Reviewing a nanobody against the bacterial adaptor protein ClpS

The target is the ATP-dependent Clp protease adaptor ClpS from Bacteria, possibly one domain of it: MNSGWETYSPVVDEQTKTEKSPSDSTTLDSPMRVILFNDDIHTFDEVIAQLIKATGCTSSKAEALAWEVHTTGKAVCYEGELSECLRVSGVLEEIGLHTQIEP
The starting binder is a nanobody, numbered here sequentially along the chain: QVQLVESGGGLVQAGGSLRLSCAASGAAFPLYAMTWFRQAPGKEREFVAAVTSSSGSTTYLPSVKGRFTISRDNAKNTVYLQMSSLKPEDTAVYYCGGLKSRSIRFNADYYYWGQGTQVTVSS

Modelled complex:
């Protein structure tokens, strides 16, 4: 409750969700996904390097993701909470890659 | 000039197996990646599997995962596709493809292509 529905006279405290345990936030923290889309302007080297930079994955994983993007048109390259997905998407888009964040 | 030659296609009953081979010749050095694509009559070419020379990373079309295995012999610039548990929907011409290096853009126009080998799966 923090308690959401109670009583109130609540001062609205909406963005400061008063301090709830992470276990309670698993539904609110349902993983978001960063989708990376194919294009015809980047090289494999560029995509692999940027995936490593954005996600910290191994080079083998980045290569596998780049191949999935290349061959199927898109791939989920990261899963995590929204703030992390926004950071990852932002790093990928620094070089003009196209991304989308989905639940 | 690189040439890719597929072999190993044929007629097989559903549930059966085939092994496709693709040899690259004429390359001055190993190709970065070798791939299999397939095309059934009236359909667009569809990716099947890929393997890289650098890390050996493999990628598969989801509908063939667990049934097909791609492997390569880097010294011979040859790729294999072991196909098992074949289904009539696997019927297609299978094309070997190759990418020269990782400096190549995400663009199918830069692939080297073979002539294809027919795979027919009967019920």
């Amino acid at each position: 409750m923090n308690s959401g529905w109670e009583t109130y006279s609540p001062v609205v405290d909406e963005q400061t969700k008063t301090e709830k345990s992470p276990s309670d936030s698993t539904t609110l923290d349902s993983p978001m996904r960063v989708i990376l889309f194919n294009d015809d302007i980047h090289t494999f080297d560029e995509v692999i390097a940027q995936l490593i930079k954005a996600t910290g994955c191994t080079s083998s994983k980045a290569e596998a993701l780049a191949w999935e993007v290349h061959t199927t048109g898109k791939a989920v390259c990261y899963e995590g909470e929204l703030s992390e997905c926004l950071r990852v998407s932002g790093v990928l888009e620094e070089i003009g890659l196209h991304t989308q964040i989905e639940p | 000039q690189v040439q890719l030659v597929e072999s190993g296609g044929g007629l097989v009953q559903a549930g059966g197996s085939l092994r496709l081979s693709c040899a690259a010749s004429g390359a001055a050095f190993p190709l970065y990646a070798m791939t299999w694509f397939r095309q059934a009559p009236g359909k667009e070419r569809e990716f099947v599997a890929a393997v890289t020379s650098s890390s050996g990373s493999t990628t598969y079309l989801p509908s063939v995962k667990g049934r097909f295995t791609i492997s390569r012999d880097n010294a011979k610039n040859t790729v294999y596709l072991q196909m098992s548990s074949l289904k009539p929907e696997d019927t297609a011409v299978y094309y070997c493809g190759g990418l020269k290096s990782r400096s190549i853009r995400f663009n199918a126009d830069y692939y080297y292509w073979g002539q294809g080998t027919q795979v027919t799966v009967s019920s």
Every structure and every outcome below is computed, resting on a model's own judgement of the interface, and nothing has been measured in a laboratory.

Trial 1 makes two mutations in the starting binder, A50D/F106W. Together they are predicted to be harmful, so the starting design stays the best design so far. A50, in CDR2, rests against the target's W67. F106, in CDR3, reaches T43, F44, V47, A66 and H70 of the target, and its backbone pairs with that of H42. With both mutations the model no longer places either residue reliably. An acid facing W67 probably suits that spot poorly, but the pair cannot be separated here.

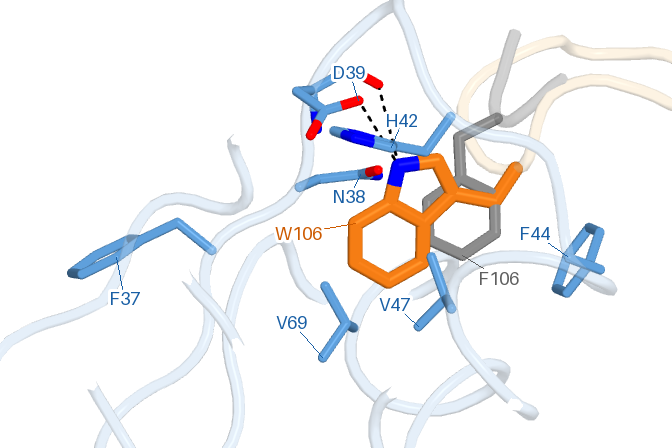
Close-up of F106W, with the old side chain in gray, the new one in orange and target residues F37, N38, D39, H42, F44, V47 and V69 in blue. Dashes in these pictures mark polar contacts in a single prediction; only those that persist from model to model count as bonds in the text.

Trial 2 changes one CDR2 residue, S57L. Predicted affinity rises, and the mutation is carried forward into the new best design so far. S57 hydrogen-bonds to the target's E63. L57 gives up that bond and packs on E63, A64 and W67 instead, while the neighboring binder residues T52 and S54 also lose their hydrogen bonds to E63. The likely reason is that greasy contact with A64 and W67 is worth more here than several polar contacts converging on one glutamate.

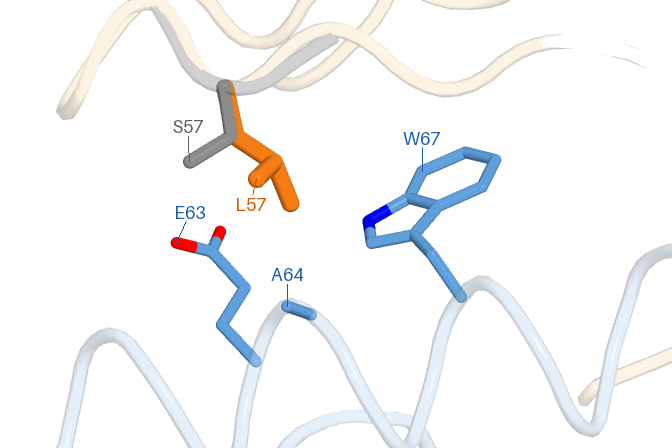
Close-up of S57L, with the old binder laid onto the new pose and target residues E63, A64 and W67 drawn.

Trial 3 works on the same loop with A50D/L57G. Predicted binding is far weaker, and the best design so far is unchanged. Before the mutations, A50 sits on the target's W67 and L57 covers E63, A64 and W67. Afterwards neither position has a dependable placement. Glycine has no side chain with which to replace leucine's packing, and D50 again brings a negative charge toward W67. Either could contribute to the loss, and the trial does not say how much belongs to each.

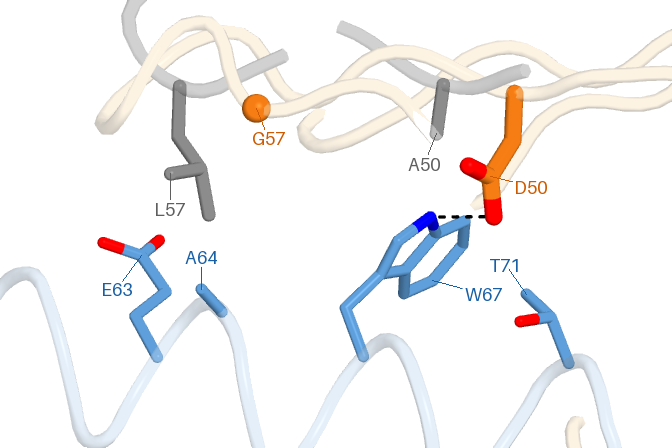
Close-up of L57G and A50D, with target residues E63, A64, W67 and T71 drawn.

Trial 4 moves to CDR3 with I104M/A108E. The pair scores above the best design so far and replaces it. I104 only grazes the target's H42, T43 and F44, whereas M104 forms a backbone-to-backbone hydrogen bond with F44. A108 lies lightly against the target's W5, and E108 has no lasting contact with the target at all. The new bond at 104 is the visible gain, but the mutations arrive together, so the credit stays shared.

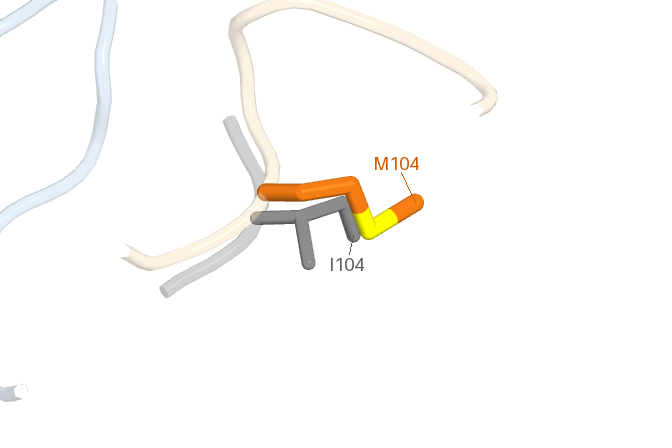
Close-up of I104M, with the old binder laid onto the new pose and no target residue close enough to be drawn.

Trial 5 places two tyrosines in CDR3, R102Y/F106Y. Predicted affinity falls a long way, and the best design so far stands. R102 forms a salt bridge with the target's D45, packs on F44, D45 and I48, and shares backbone hydrogen bonds with F44 and D45. F106 fills a largely apolar area made by F44, V47, A66 and V69, beside T43 and H70. The model cannot settle either tyrosine. Losing the positive charge opposite D45 is a plausible part of the cost, though the trial does not isolate it.

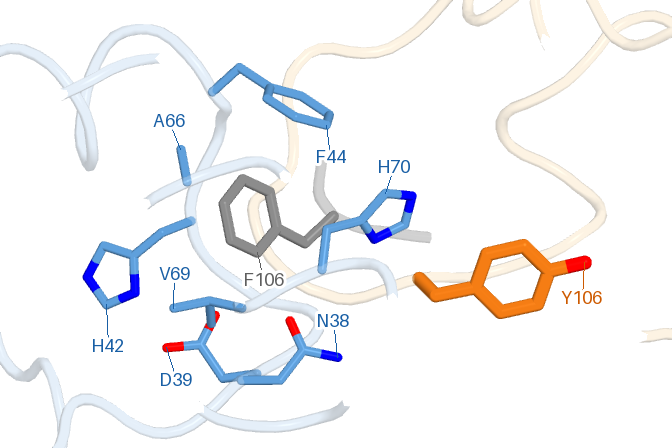
Close-up of F106Y, with the variant laid onto the earlier design's pose and target residues N38, D39, H42, F44, A66, V69 and H70 drawn.

Trial 6 tests position 106 alone, with F106R. This mutation is predicted to be very harmful and is not kept. The arginine hydrogen-bonds to the backbone of the target's H70 and T71 and packs on H70, but the contacts F106 had with F44, V47, A66 and V69 are gone. The whole pose shifts: M104 gains contacts with N38 and H42, while Y32 in CDR1 loses its hydrogen bonds to E63 and W67. A charged side chain is probably a poor substitute for an aromatic one in such an apolar area.

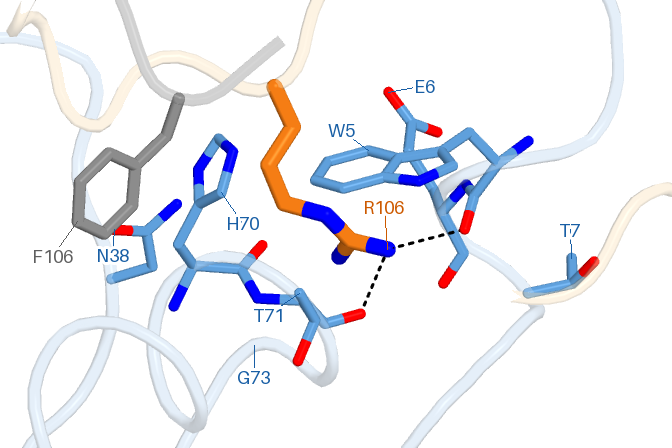
Close-up of F106R, with the old binder laid onto the new pose and target residues W5, E6, T7, N38, H70, T71 and G73 drawn.

Trial 7 tests R102S by itself. It scores below the best design so far, which remains in place. S102 keeps the backbone hydrogen bonds with the target's F44 and D45 and adds a hydrogen bond to D45, but the salt bridge and the packing on F44, D45 and I48 disappear. Elsewhere, Y111 loses its hydrogen bond to H70, while T52 regains one to E63. In this pose, a short neutral side chain seems an incomplete replacement for a long, positively charged one facing D45.

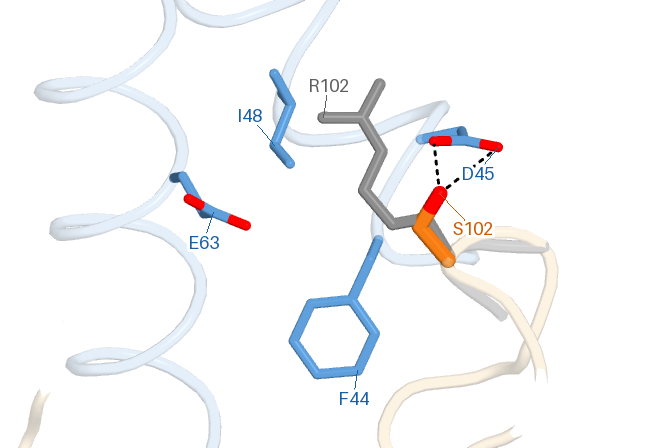
Close-up of R102S, with target residues F44, D45, I48 and E63 drawn.

Trial 8 enlarges two small residues, A33I in CDR1 and S54W in CDR2. Predicted binding is far weaker, and neither mutation is kept. A33 packs on the target's W67, and S54 comes only lightly near E63. Once enlarged, neither residue can be placed with confidence. Added bulk may be hard to fit where alanine already meets W67, but the tryptophan arrives at the same time and could be responsible.

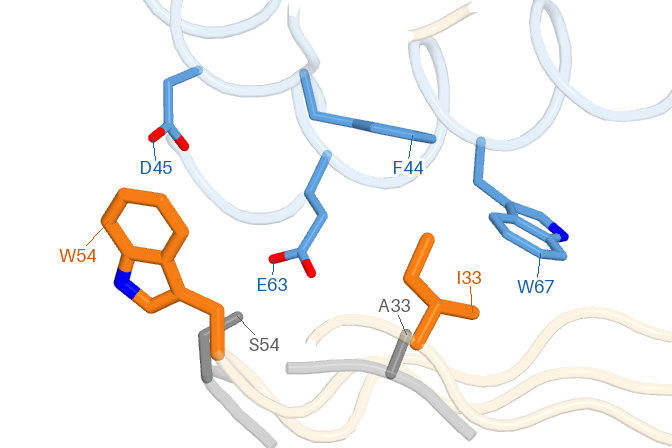
Close-up of A33I and S54W, with target residues F44, D45, E63 and W67 drawn.

Trial 9 pairs Y32F in CDR1 with T52R in CDR2. Predicted affinity rises by a large margin, and this becomes the best design so far. Y32 packs on the target's F44, E63 and W67 and hydrogen-bonds to the last two; F32 keeps only the packing on F44. T52 packs on E63 and W67, whereas R52 forms salt bridges with both D45 and E63. The binder also settles into a shifted pose, in which F47 and T59 pack on W67 and L57 touches only E63. Positive charge between two acids is the likeliest source of the gain, although the two mutations are not tested apart.

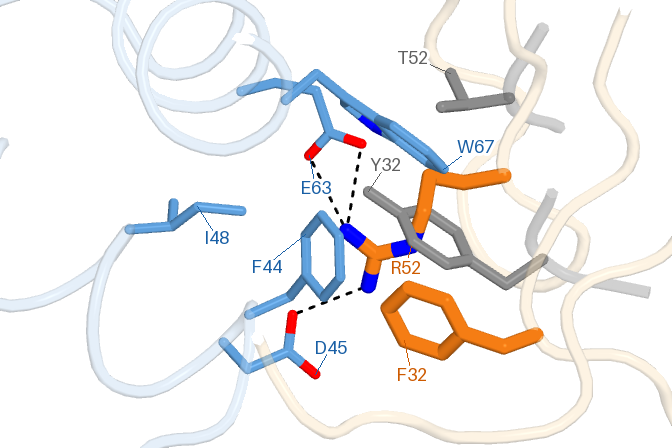
Close-up of T52R and Y32F, with target residues F44, D45, I48, E63 and W67 drawn.

Trial 10 changes M104N in CDR3. It is predicted to be very harmful, and the methionine stays. In the shifted pose M104 is a central contact: it packs on the target's N38, H42, T43, F44, V47, A66, V69 and H70, and its backbone hydrogen-bonds to N38, H42 and H70. N104 has no trustworthy placement. Asparagine is shorter and polar, so it probably cannot replace methionine's contact with F44, V47, A66 and V69.

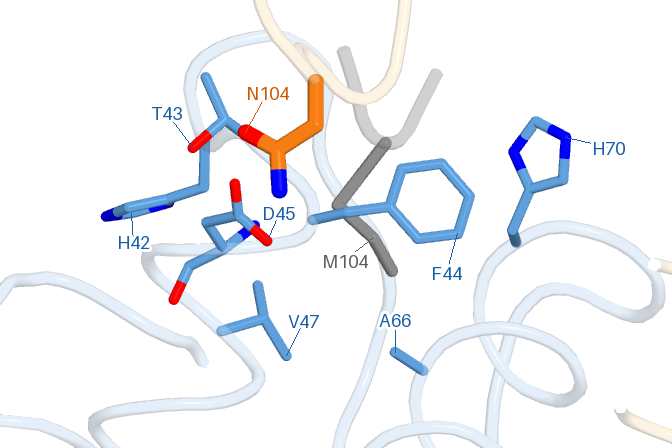
Close-up of M104N, with the variant laid onto the earlier design's pose and target residues H42, T43, F44, D45, V47, A66 and H70 drawn.

Trial 11 combines F32M in CDR1 with L57E in CDR2. The double mutant scores far below the best design so far and is dropped. F32 packs on the target's F44, while M32 holds no steady contact. E57 still packs on E63, as L57 did, but now sets one negative charge beside another. L99 also loses its packing on W67. Repulsion at E63 and the lost aromatic contact at F44 are both reasonable suspects.

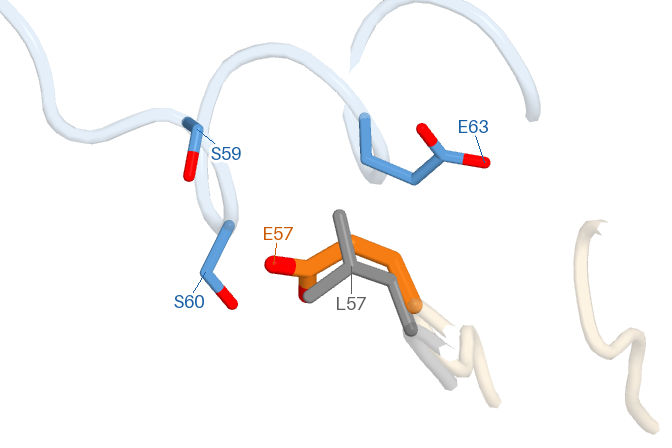
Close-up of L57E, with target residues S59, S60 and E63 drawn.

Trial 12 returns to CDR3 with R102S/N107G. Predicted affinity is essentially unchanged, and the best design so far is kept. In the current pose R102 no longer bridges to D45; it packs on the target's T43 and shares a backbone hydrogen bond with F44. S102 does the same. Neither N107 nor G107 holds a steady contact, so there is little here for the mutations to disturb.

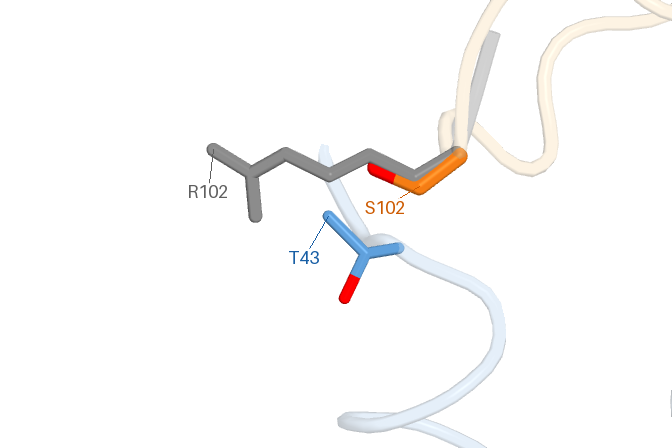
Close-up of R102S, with target residue T43 drawn.

Trial 13 introduces T59Y in CDR2 and S103Q in CDR3. The pair is predicted to be harmful and is not carried forward. Y59 keeps T59's packing on the target's A64 and W67 and adds E68. Q103, like S103, only skims the loop around H42 to F44. The contacts do not explain the decline, since none is lost at either position.

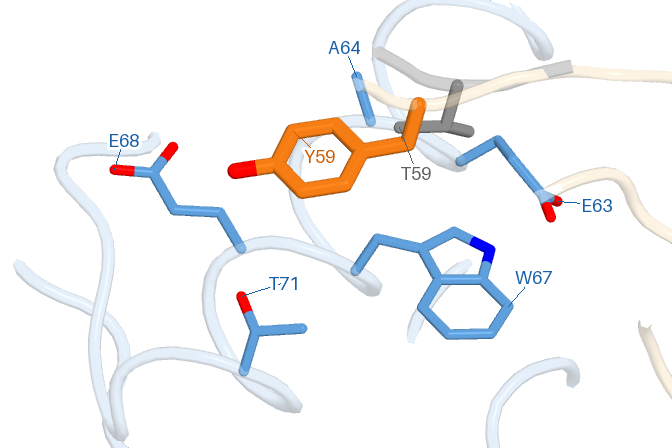
Close-up of T59Y, with target residues E63, A64, W67, E68 and T71 drawn.

Trial 14 tries L57S/N107G. The outcome is level with the best design so far, which stays. L57 packs only on the target's E63 in this pose, and S57 merely grazes it. Position 107 is again without steady contact. The leucine probably contributes less here than it did before the pose shifted, when it also reached A64 and W67.

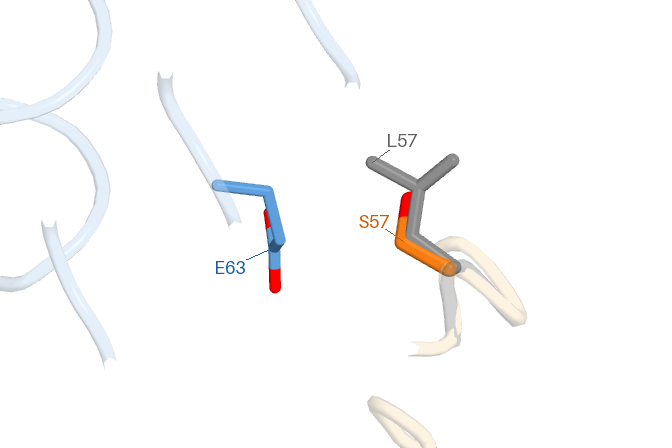
Close-up of L57S, with the old binder laid onto the new pose and target residue E63 drawn.

Trial 15 inserts two prolines, A33P in CDR1 and R102P in CDR3. Predicted binding is far weaker, and both are rejected. A33 packs on the target's W67; R102 packs on T43 and pairs with F44 through its backbone. Neither proline is placed reliably. Proline restricts the backbone and its hydrogen bonding, which may matter at 102, but the trial cannot divide the blame.

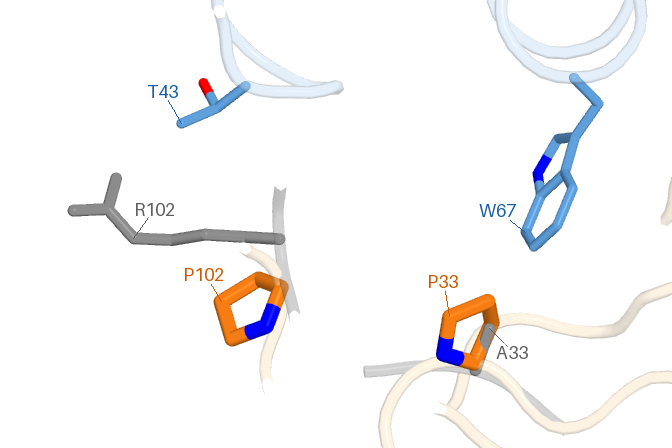
Close-up of R102P and A33P, with the variant laid onto the earlier design's pose and target residues T43 and W67 drawn.

Trial 16 makes R102S alone. It is predicted to be harmless, neither raising nor lowering affinity noticeably, and the best design so far is retained. Serine keeps both the packing on the target's T43 and the backbone hydrogen bond with F44. With no salt bridge to lose in this pose, the arginine side chain appears to be dispensable.

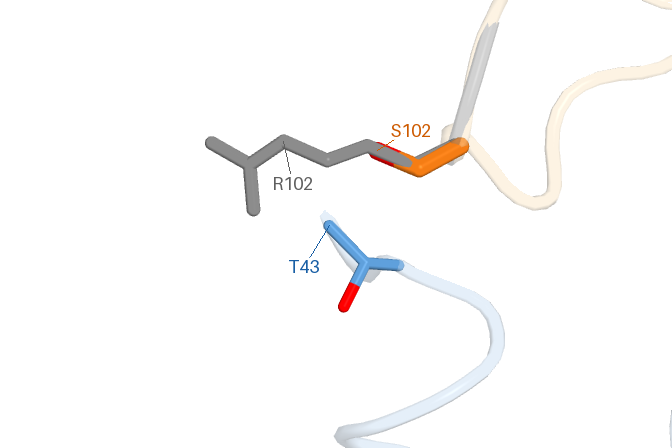
Close-up of R102S, with target residue T43 drawn.

The overall best is the design from trial 9, which carries Y32F, T52R, S57L, I104M and A108E and is predicted to bind far better than the start: QVQLVESGGGLVQAGGSLRLSCAASGAAFPLFAMTWFRQAPGKEREFVAAVRSSSGLTTYLPSVKGRFTISRDNAKNTVYLQMSSLKPEDTAVYYCGGLKSRSMRFNEDYYYWGQGTQVTVSS

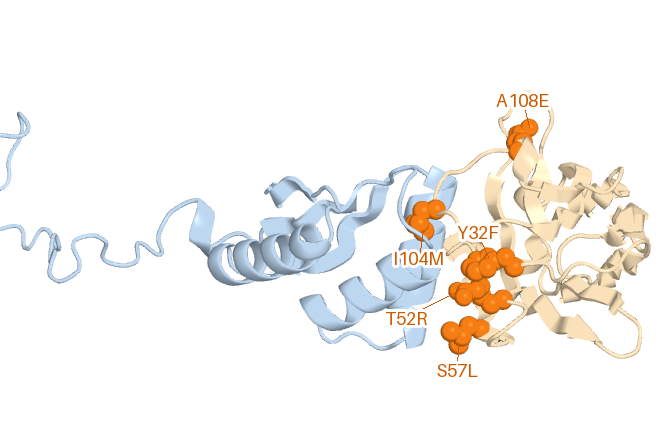
The whole final complex, with the target in pale blue, the binder in pale orange and the side chains that differ from the start as orange spheres.

The predictions favor a binder that joins apolar contact to well-placed positive charge. On the target, F44, V47, A66, V69 and W67 offer apolar surface, while D45 and E63 supply negative charge. In the final pose, position 104 wants a flexible, apolar side chain such as methionine; asparagine alone is very costly. Position 52 appears to want arginine, which reaches both acids, though its gain came together with Y32F. Phenylalanine at 32 keeps contact with F44, and replacing it with methionine failed only alongside L57E.

Small residues at 33 and 50 suit the surface of W67. Isoleucine and proline at 33, and aspartate at 50, all appeared in losing pairs, so the advice to avoid them is provisional. At 57, leucine helped in the early pose, yet serine, tested with N107G, does as well in the final one; glutamate beside E63 looks risky. Phenylalanine at 106 is the safest choice, since arginine alone was very harmful, and tryptophan and tyrosine failed in company, although all three were tried before the pose shifted.

Position 102 shows how far a lesson depends on the pose: arginine matters while it bridges to D45, and serine serves equally well once it does not. A new pose is therefore a reason to test old conclusions again.